# A helical minibinder against a hydrogenase expression/formation protein

A lone phenylalanine, set among aliphatic and acidic side chains, is the only aromatic residue at this site on a hydrogenase expression/formation protein from Pseudomonadota. The design facing it is a 94-residue minibinder.

Target sequence: MTQPLAPDLDRLAQLLLRLGDQHSLPTLTEDVADLFAIEADDTTMVLLVDDPKRAPEVWDVAVVLPEVLATLRNPPISAVADLAASRALAARYDIRRFPSLLFRRGAEFVGTIEGMRDWDSFGPAIDRMRQSPVQRAPGIGIPVRASTPDSCGGSPA

Starting binder: MTHEEFLKKVNKEASRAYMRAGRKIRKNPKHRAVAEDPKNRKILDKVKKEFGKLQKRIREASKDPKKKKNVEEAHKKFKKAHKKFMKKLEKADQ

Folding the sequences together gives this model.
């Protein structure tokens, strides 16, 4: 049992609700996360979180992410996954750093931004995801190269 | 129905309704115009606020089953706000 983590988890839950109330980033539970992507019928971005004791940058994302999204002319349809949904999505897509941004288009995987970057690079990276093609999702029982765009040449003969 | 099943049902129903309203605004120019019209700002803001309150009550009730009635009350308020907004969209289709 992880009794020492309970107070920070309550603070995390309050943070996520505040993001929804003040910045239009609704909180997704595990049983709603796929519904969100499917019903959007467009590129979605979901913030994945972890216990703040392991991922203290989660506190920083509440300040940075809403401001970055406000600078974008056409931001993705965005939400925040609660702890259980974050863990489930991270396991599905082989996401190992938190906080992270998961991008999907409908049910199809687009890409991730793992970890938090400087403000100046964060917005352009999000914008690029709206234009990125869908990719084969990592970790679905078949070995794949992670999120690498095809490059010119290079086939063995 | 268990307490956990009740909370999941309410959360899914409200989330689906909320997401469908958002999709209409993005996909239909008449509905987008309704959402962007300052005259409708209070109505749309109310939908967003009541959805956030409902999510908060569901979280609280997941930790304390005695708070189930607060979820029911917040759900009613969300449905009322959502219905009012959806009527505005329907009138724009006419």
């Amino acid at each position: 049992m992880t009794q020492p983590l309970a107070p920070d988890l309550d603070r995390l839950a309050q943070l996520l609700l505040r993001l929804g109330d003040q910045h239009s980033l609704p909180t997704l539970t595990e049983d709603v996360a796929d519904l969100f992507a499917i019903e959007a019928d467009d590129t979605t971005m979901v913030l994945l979180v972890d216990d703040p004791k392991r991922a203290p940058e989660v506190w920083d994302v509440a300040v940075v992410l809403p401001e970055v999204l406000a600078t974008l002319r056409n931001p993705p349809i965005s939400a925040v996954a609660d702890l259980a949904a974050s863990r489930a999505l991270a396991a599905r897509y082989d996401i190992r750093r938190f906080p992270s941004l998961l991008f999907r288009r409908g049910a199809e995987f687009v890409g991730t931004i793992e970890g938090m970057r400087d403000w100046d690079s964060f917005g352009p990276a999000i914008d690029r995801m709206r234009q990125s093609p869908v990719q084969r999702a990592p970790g679905i029982g078949i070995p794949v190269r992670a999120s690498t765009p095809d490059s010119c040449g290079g086939s063995p003969a | 129905m268990t307490h956990e099943e009740f909370l999941k049902k309410v959360n899914k129903e409200a989330s689906r309704a909320y997401m469908r309203a958002g999709r209409k605004i993005r996909k239909n120019p008449k509905h987008r115009a309704v959402a962007e019209d300052p005259k409708n700002r209070k109505i749309l803001d109310k939908v967003k606020k009541e959805f956030g309150k409902l999510q908060k009550r569901i979280r609280e009730a997941s930790k304390d089953p005695k708070k189930k009635k607060n979820v029911e009350e917040a759900h009613k308020k969300f449905k009322k706000a959502h219905k009012k907004f959806m009527k505005k969209l329907e009138k724009a289709d006419q």

The structures and outcomes here are computed, with each effect judged at a predicted interface rather than measured.

That phenylalanine is target F36, which together with L35 meets M19 on binder helix 1. The same helix sets R16 and R23 against target E39 and D41, while helix 3 lies by target A13, L17 and T27. Each candidate is compared with the reference, the best design so far.

## Helix 3 opposite target A13

Within the binder, the R59->P replacement increases predicted affinity for the target. The arginine rests against target A13, whereas the proline finds no lasting partner. The contacts do not explain the gain, particularly as proline usually strains a helix. This candidate becomes the reference.

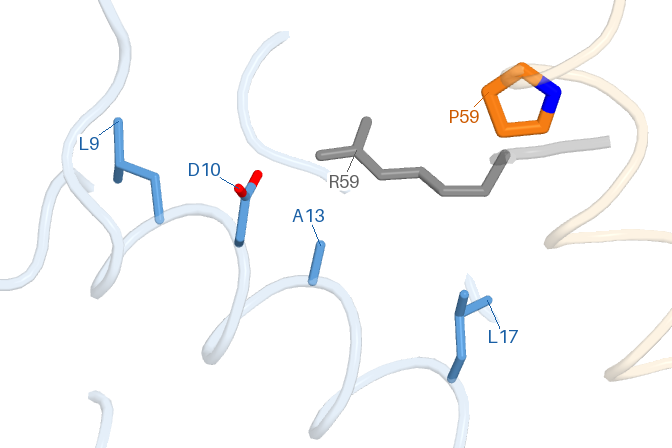
R59->P, with the old side chain in gray, the new one in orange and target L9, D10, A13 and L17 in blue. The close-ups each come from a single predicted structure, whose polar contacts are dashed; the text follows the consensus of the predictions, so the two can differ.

## The margins near target D31 and S24

For the K8->H candidate, predicted binding is sharply diminished. K8, on helix 1, only grazes target D31, yet with histidine the binder cannot be placed reliably. Losing a positive charge near an aspartate may matter, though so faint a contact is thin evidence. K8 stays.

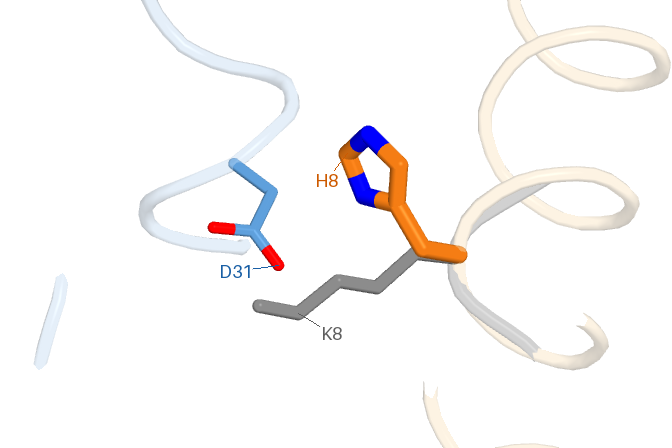
K8->H laid onto the reference pose, beside target D31.

The Y18->R variant is expected to bind about the same. On helix 1, the tyrosine's glancing contact with target S24 gives way to a hydrogen bond from arginine to the backbone of target G20. Meanwhile binder R16 stops packing against target E39, so gain and loss may cancel. The reference keeps Y18.

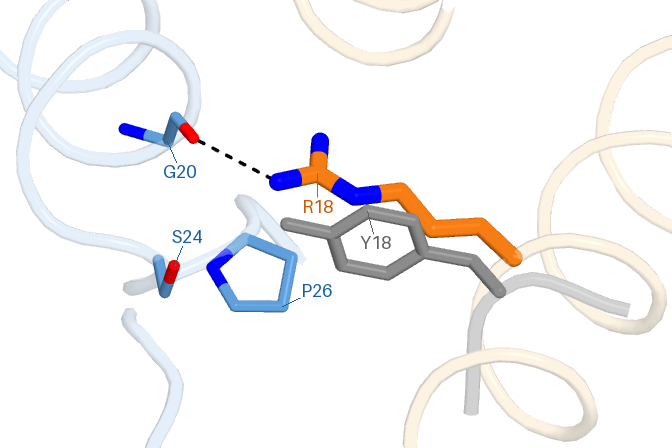
Y18->R with target G20, S24 and P26.

Here K48->N greatly lowers modelled binding. The helix 3 lysine just brushes target S24, and the asparagine variant has no dependable docking arrangement. A long cation may suit this acidic surface, and asparagine is a poorer helix former, but the contacts alone do not account for the drop. K48 is retained.

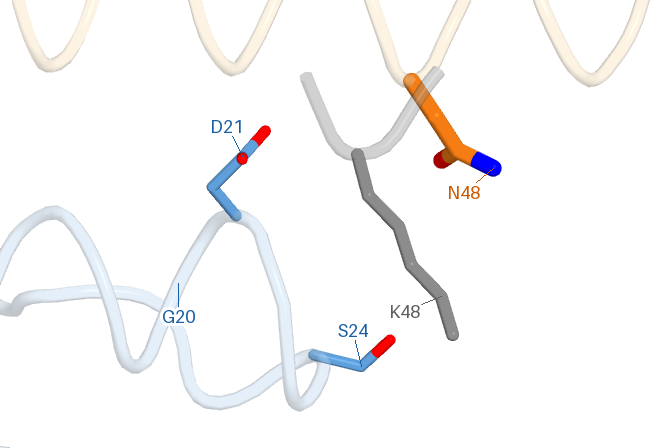
K48->N near target G20, D21 and S24.

## The surfaces around target A40 and L17

Making the R26->F replacement strongly decreases predicted affinity. From helix 1, R26 donates a hydrogen bond to the backbone of target A40 and leans on I77 in a target strand. With phenylalanine, the binder's position becomes uncertain. A ring could cover isoleucine but cannot supply that hydrogen bond, a plausible cause of the loss. The reference is unchanged.

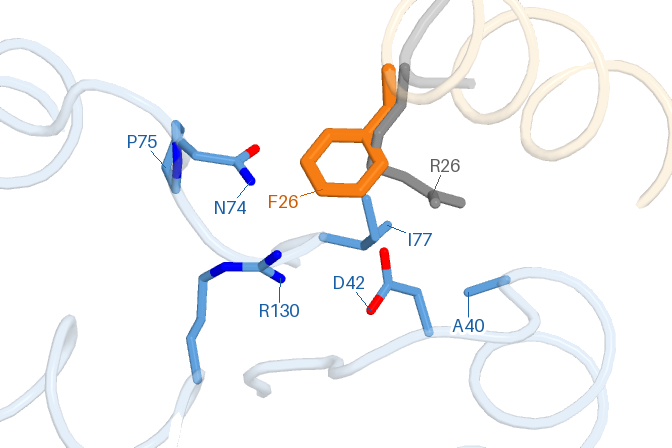
R26->F laid onto the reference pose, among target A40, D42, N74, P75, I77 and R130.

With P59->Y, computed binding is greatly enhanced. Where proline has no steady partner, tyrosine lies against target L5, A13 and L17 and hydrogen-bonds to D10. Binder K63 also gains a salt bridge to that aspartate, although binder R16 loses its packing against target E39. Tyrosine seems well matched to this patch, offering a ring to the aliphatic surface and a hydroxyl to its acidic edge. Y59 is carried forward.

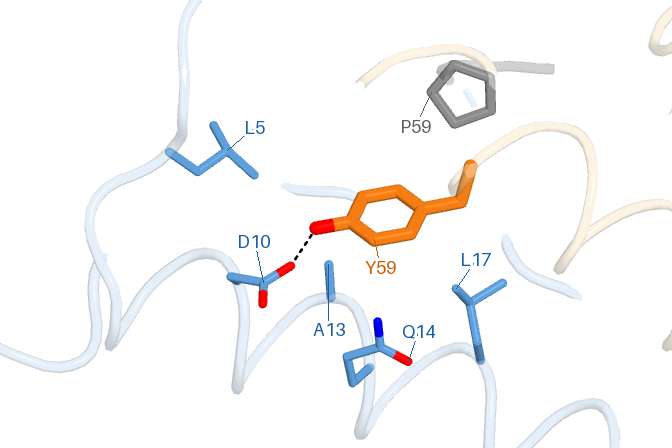
P59->Y with target L5, D10, A13, Q14 and L17.

The Q55->G variant is predicted to bind far worse. Glutamine reaches from helix 3 to hydrogen-bond with the backbone of T27 in a target loop, while glycine manages only a faint contact with target L17. The replacement probably costs both a polar anchor and some helix stability. Q55 stays.

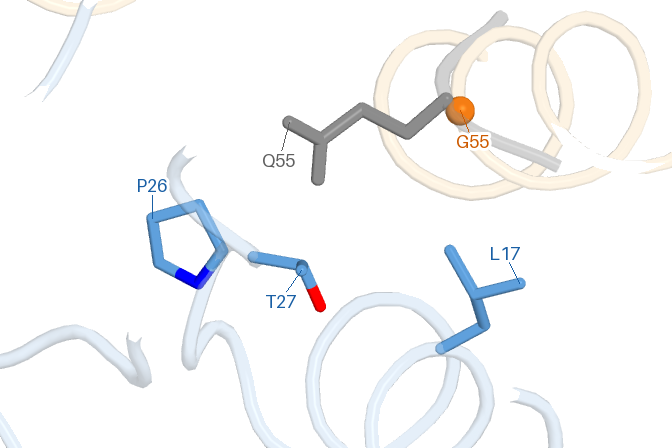
Q55->G beside target L17, P26 and T27.

Here R26->V steeply lowers expected binding. In place of the arginine's hold on target A40 and I77, there is again no trustworthy pose. Since neither a large nor a small hydrophobe substitutes, arginine's reach, charge or hydrogen bonding likely matters more than nonpolar contact alone. The reference keeps R26.

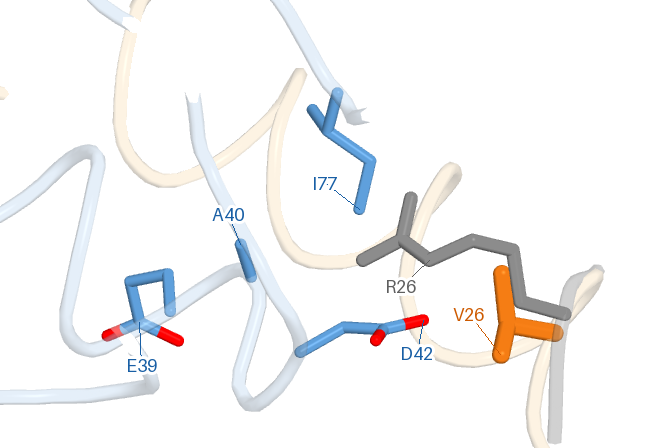
R26->V laid onto the reference pose, near target E39, A40, D42 and I77.

## The target carboxylates D21, D41 and E39

On binder helix 3, K56->I decreases predicted affinity. K56 starts out against target L17, but in the current reference it lies along target D21 and forms a salt bridge with it. Isoleucine only skims L17, apparently too little to repay the lost charge pair. The replacement is not kept.

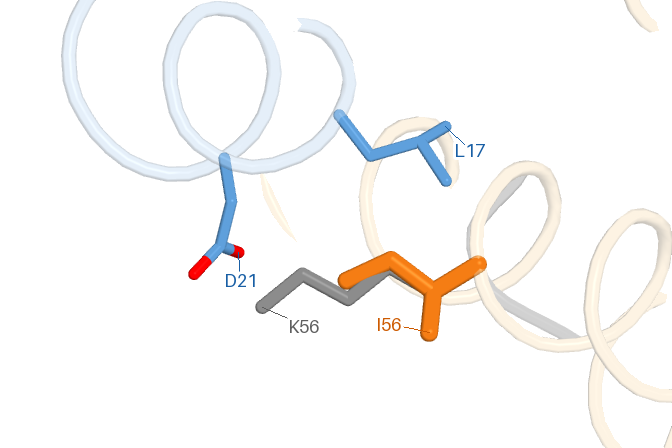
K56->I with target L17 and D21.

In the R23->K candidate, modelled binding is preserved. Lysine reproduces both the packing and the salt bridge that this helix 1 arginine makes with target D41. That suggests a flexible cation is enough here, with no special need for a guanidinium group. R23 remains in the reference.

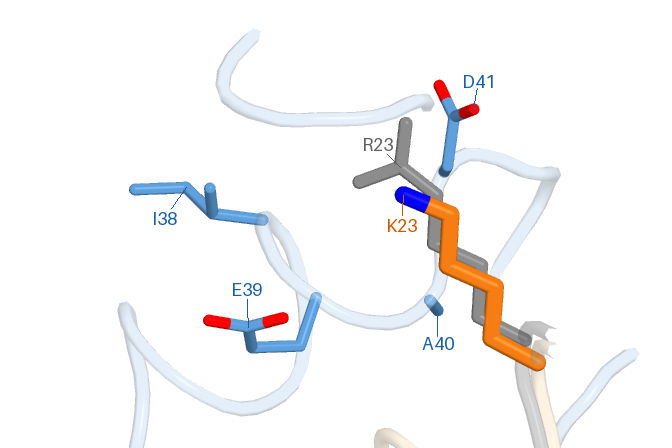
R23->K beside target I38, E39, A40 and D41.

As for R16->L, it is expected to bind about as well as the reference. Leucine gives up the salt bridge to target E39 but packs against both E39 and L35. Elsewhere on helix 1, K12 picks up target L35 and M19 loses target A40. The charge pair looks dispensable when packing takes its place. The reference retains R16.

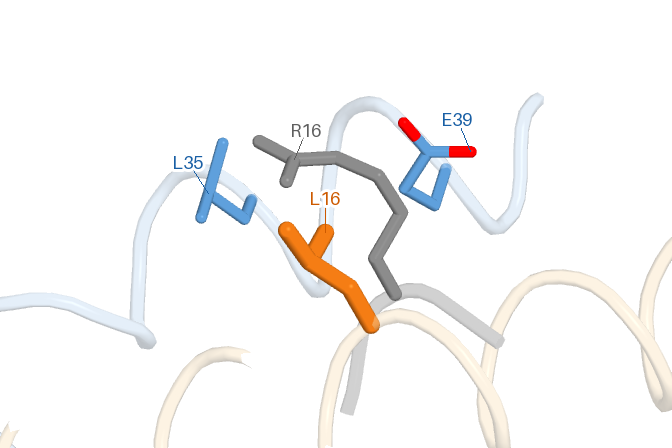
R16->L with target L35 and E39.

## The target face from L5 to P26

Here Y59->M lowers predicted binding. Methionine keeps contact with target L17 but loses L5, A13 and the hydrogen bond to D10. On the other helix, binder R23 also leaves target D41 for a hydrogen bond to the backbone of E39. The likeliest reading is that a slender hydrophobe does only part of tyrosine's job, though that distant shift may contribute. Y59 stays.

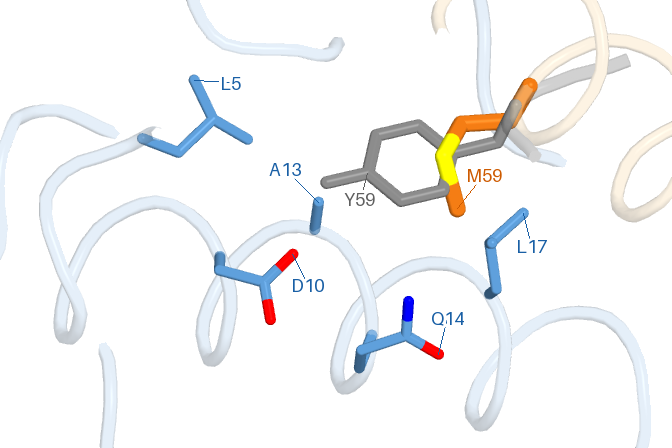
Y59->M among target L5, D10, A13, Q14 and L17.

Within helix 3, G52->F increases computed affinity. Glycine makes no persistent contact, whereas phenylalanine settles against target G20, S24, L25 and P26, where a helix gives way to a loop. Binder M19 also gains packing against target L35 and loses it against A40. The ring probably buries surface that glycine leaves uncovered, and may steady its own helix too. This candidate becomes the reference.

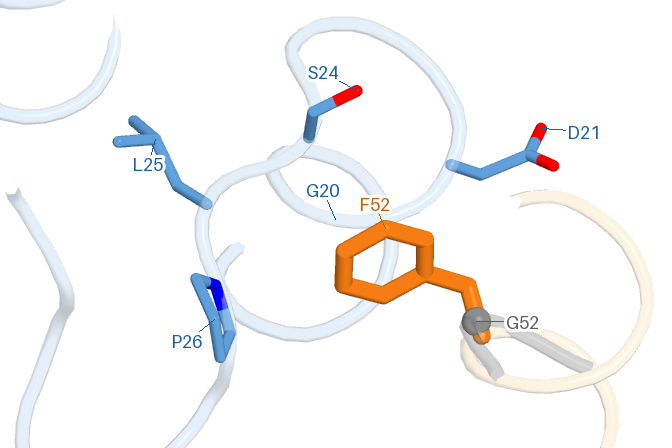
G52->F with target G20, D21, S24, L25 and P26.

With Y18->F, predicted binding is essentially unchanged. In this background neither ring keeps a steady contact with the target, so removing the hydroxyl appears to cost the interface nothing. Y18 is retained.

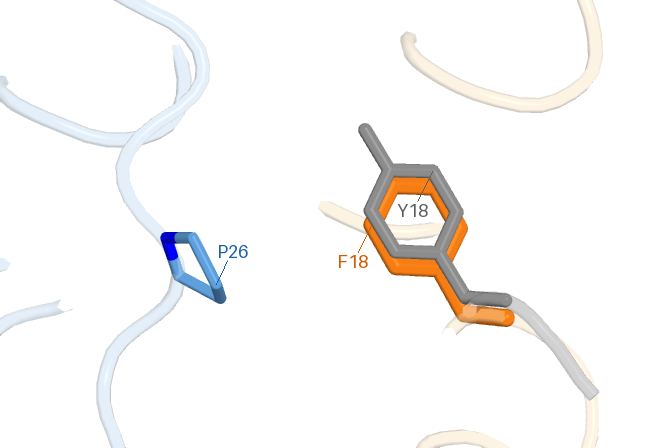
Y18->F near target P26.

The K56->F variant is modelled to bind about the same. In this reference the lysine no longer pairs with target D21 and only grazes L17, which may be why replacing it costs less than it does in the isoleucine candidate. Phenylalanine packs against that leucine and binder K8 gains target D31, but binder S15 and M19 lose target V32 and L35, respectively. These shifts may offset one another, and K56 stays.

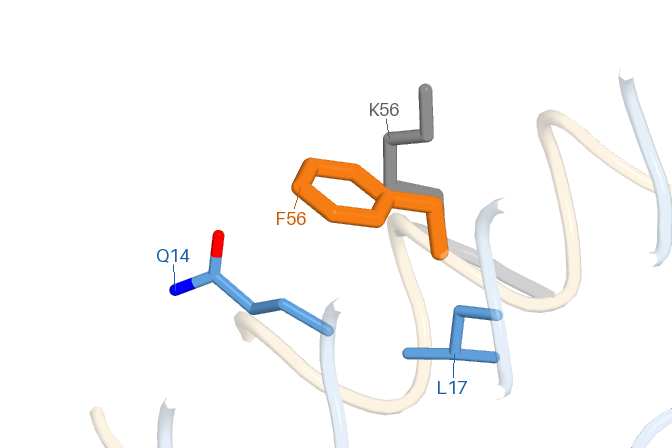
K56->F beside target Q14 and L17.

## The interface as a whole

The best design overall is G52->F/R59->Y, predicted to bind far better than the start, with a confidently modelled interface.

Final binder: MTHEEFLKKVNKEASRAYMRAGRKIRKNPKHRAVAEDPKNRKILDKVKKEFFKLQKRIYEASKDPKKKKNVEEAHKKFKKAHKKFMKKLEKADQ

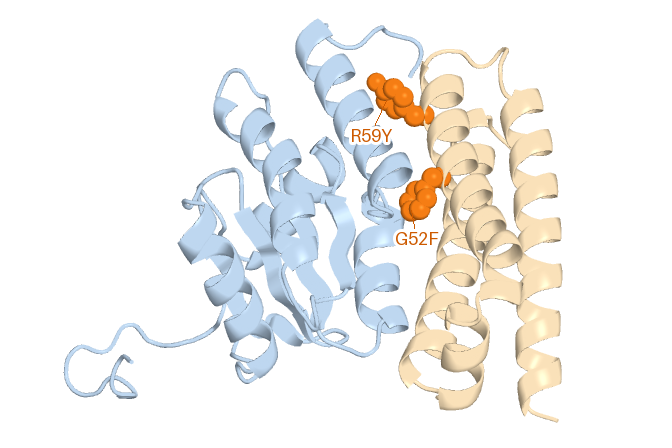
The final complex, with the target in pale blue, the binder in pale orange and the side chains that differ from the start as orange spheres.

On binder helix 3, the predictions favor two aromatics flanking a polar anchor. Phenylalanine at 52 covers the target surface between G20 and P26, glutamine at 55 holds the backbone of target T27, and tyrosine at 59 spans target L5, A13 and L17 while sharing D10 with binder K63.

On helix 1, they favor arginine at 26 for target A40 and I77, and either arginine or lysine at 23 for target D41. The final model also places binder N11 on target T29, S15 on V32, M19 on L35, F36 and E39, R20 on E39 and K27 on D41, although no candidate tests these positions.

Binder positions 16 and 18 tolerate the replacements tried, and 56 accepts phenylalanine once F52 is present. The predictions argue against hydrophobes at 26, glycine at 55 and trading the tyrosine at 59 for methionine. They also favor keeping lysine at 8 and 48, where a faint contact is no guarantee that a residue is safe to replace.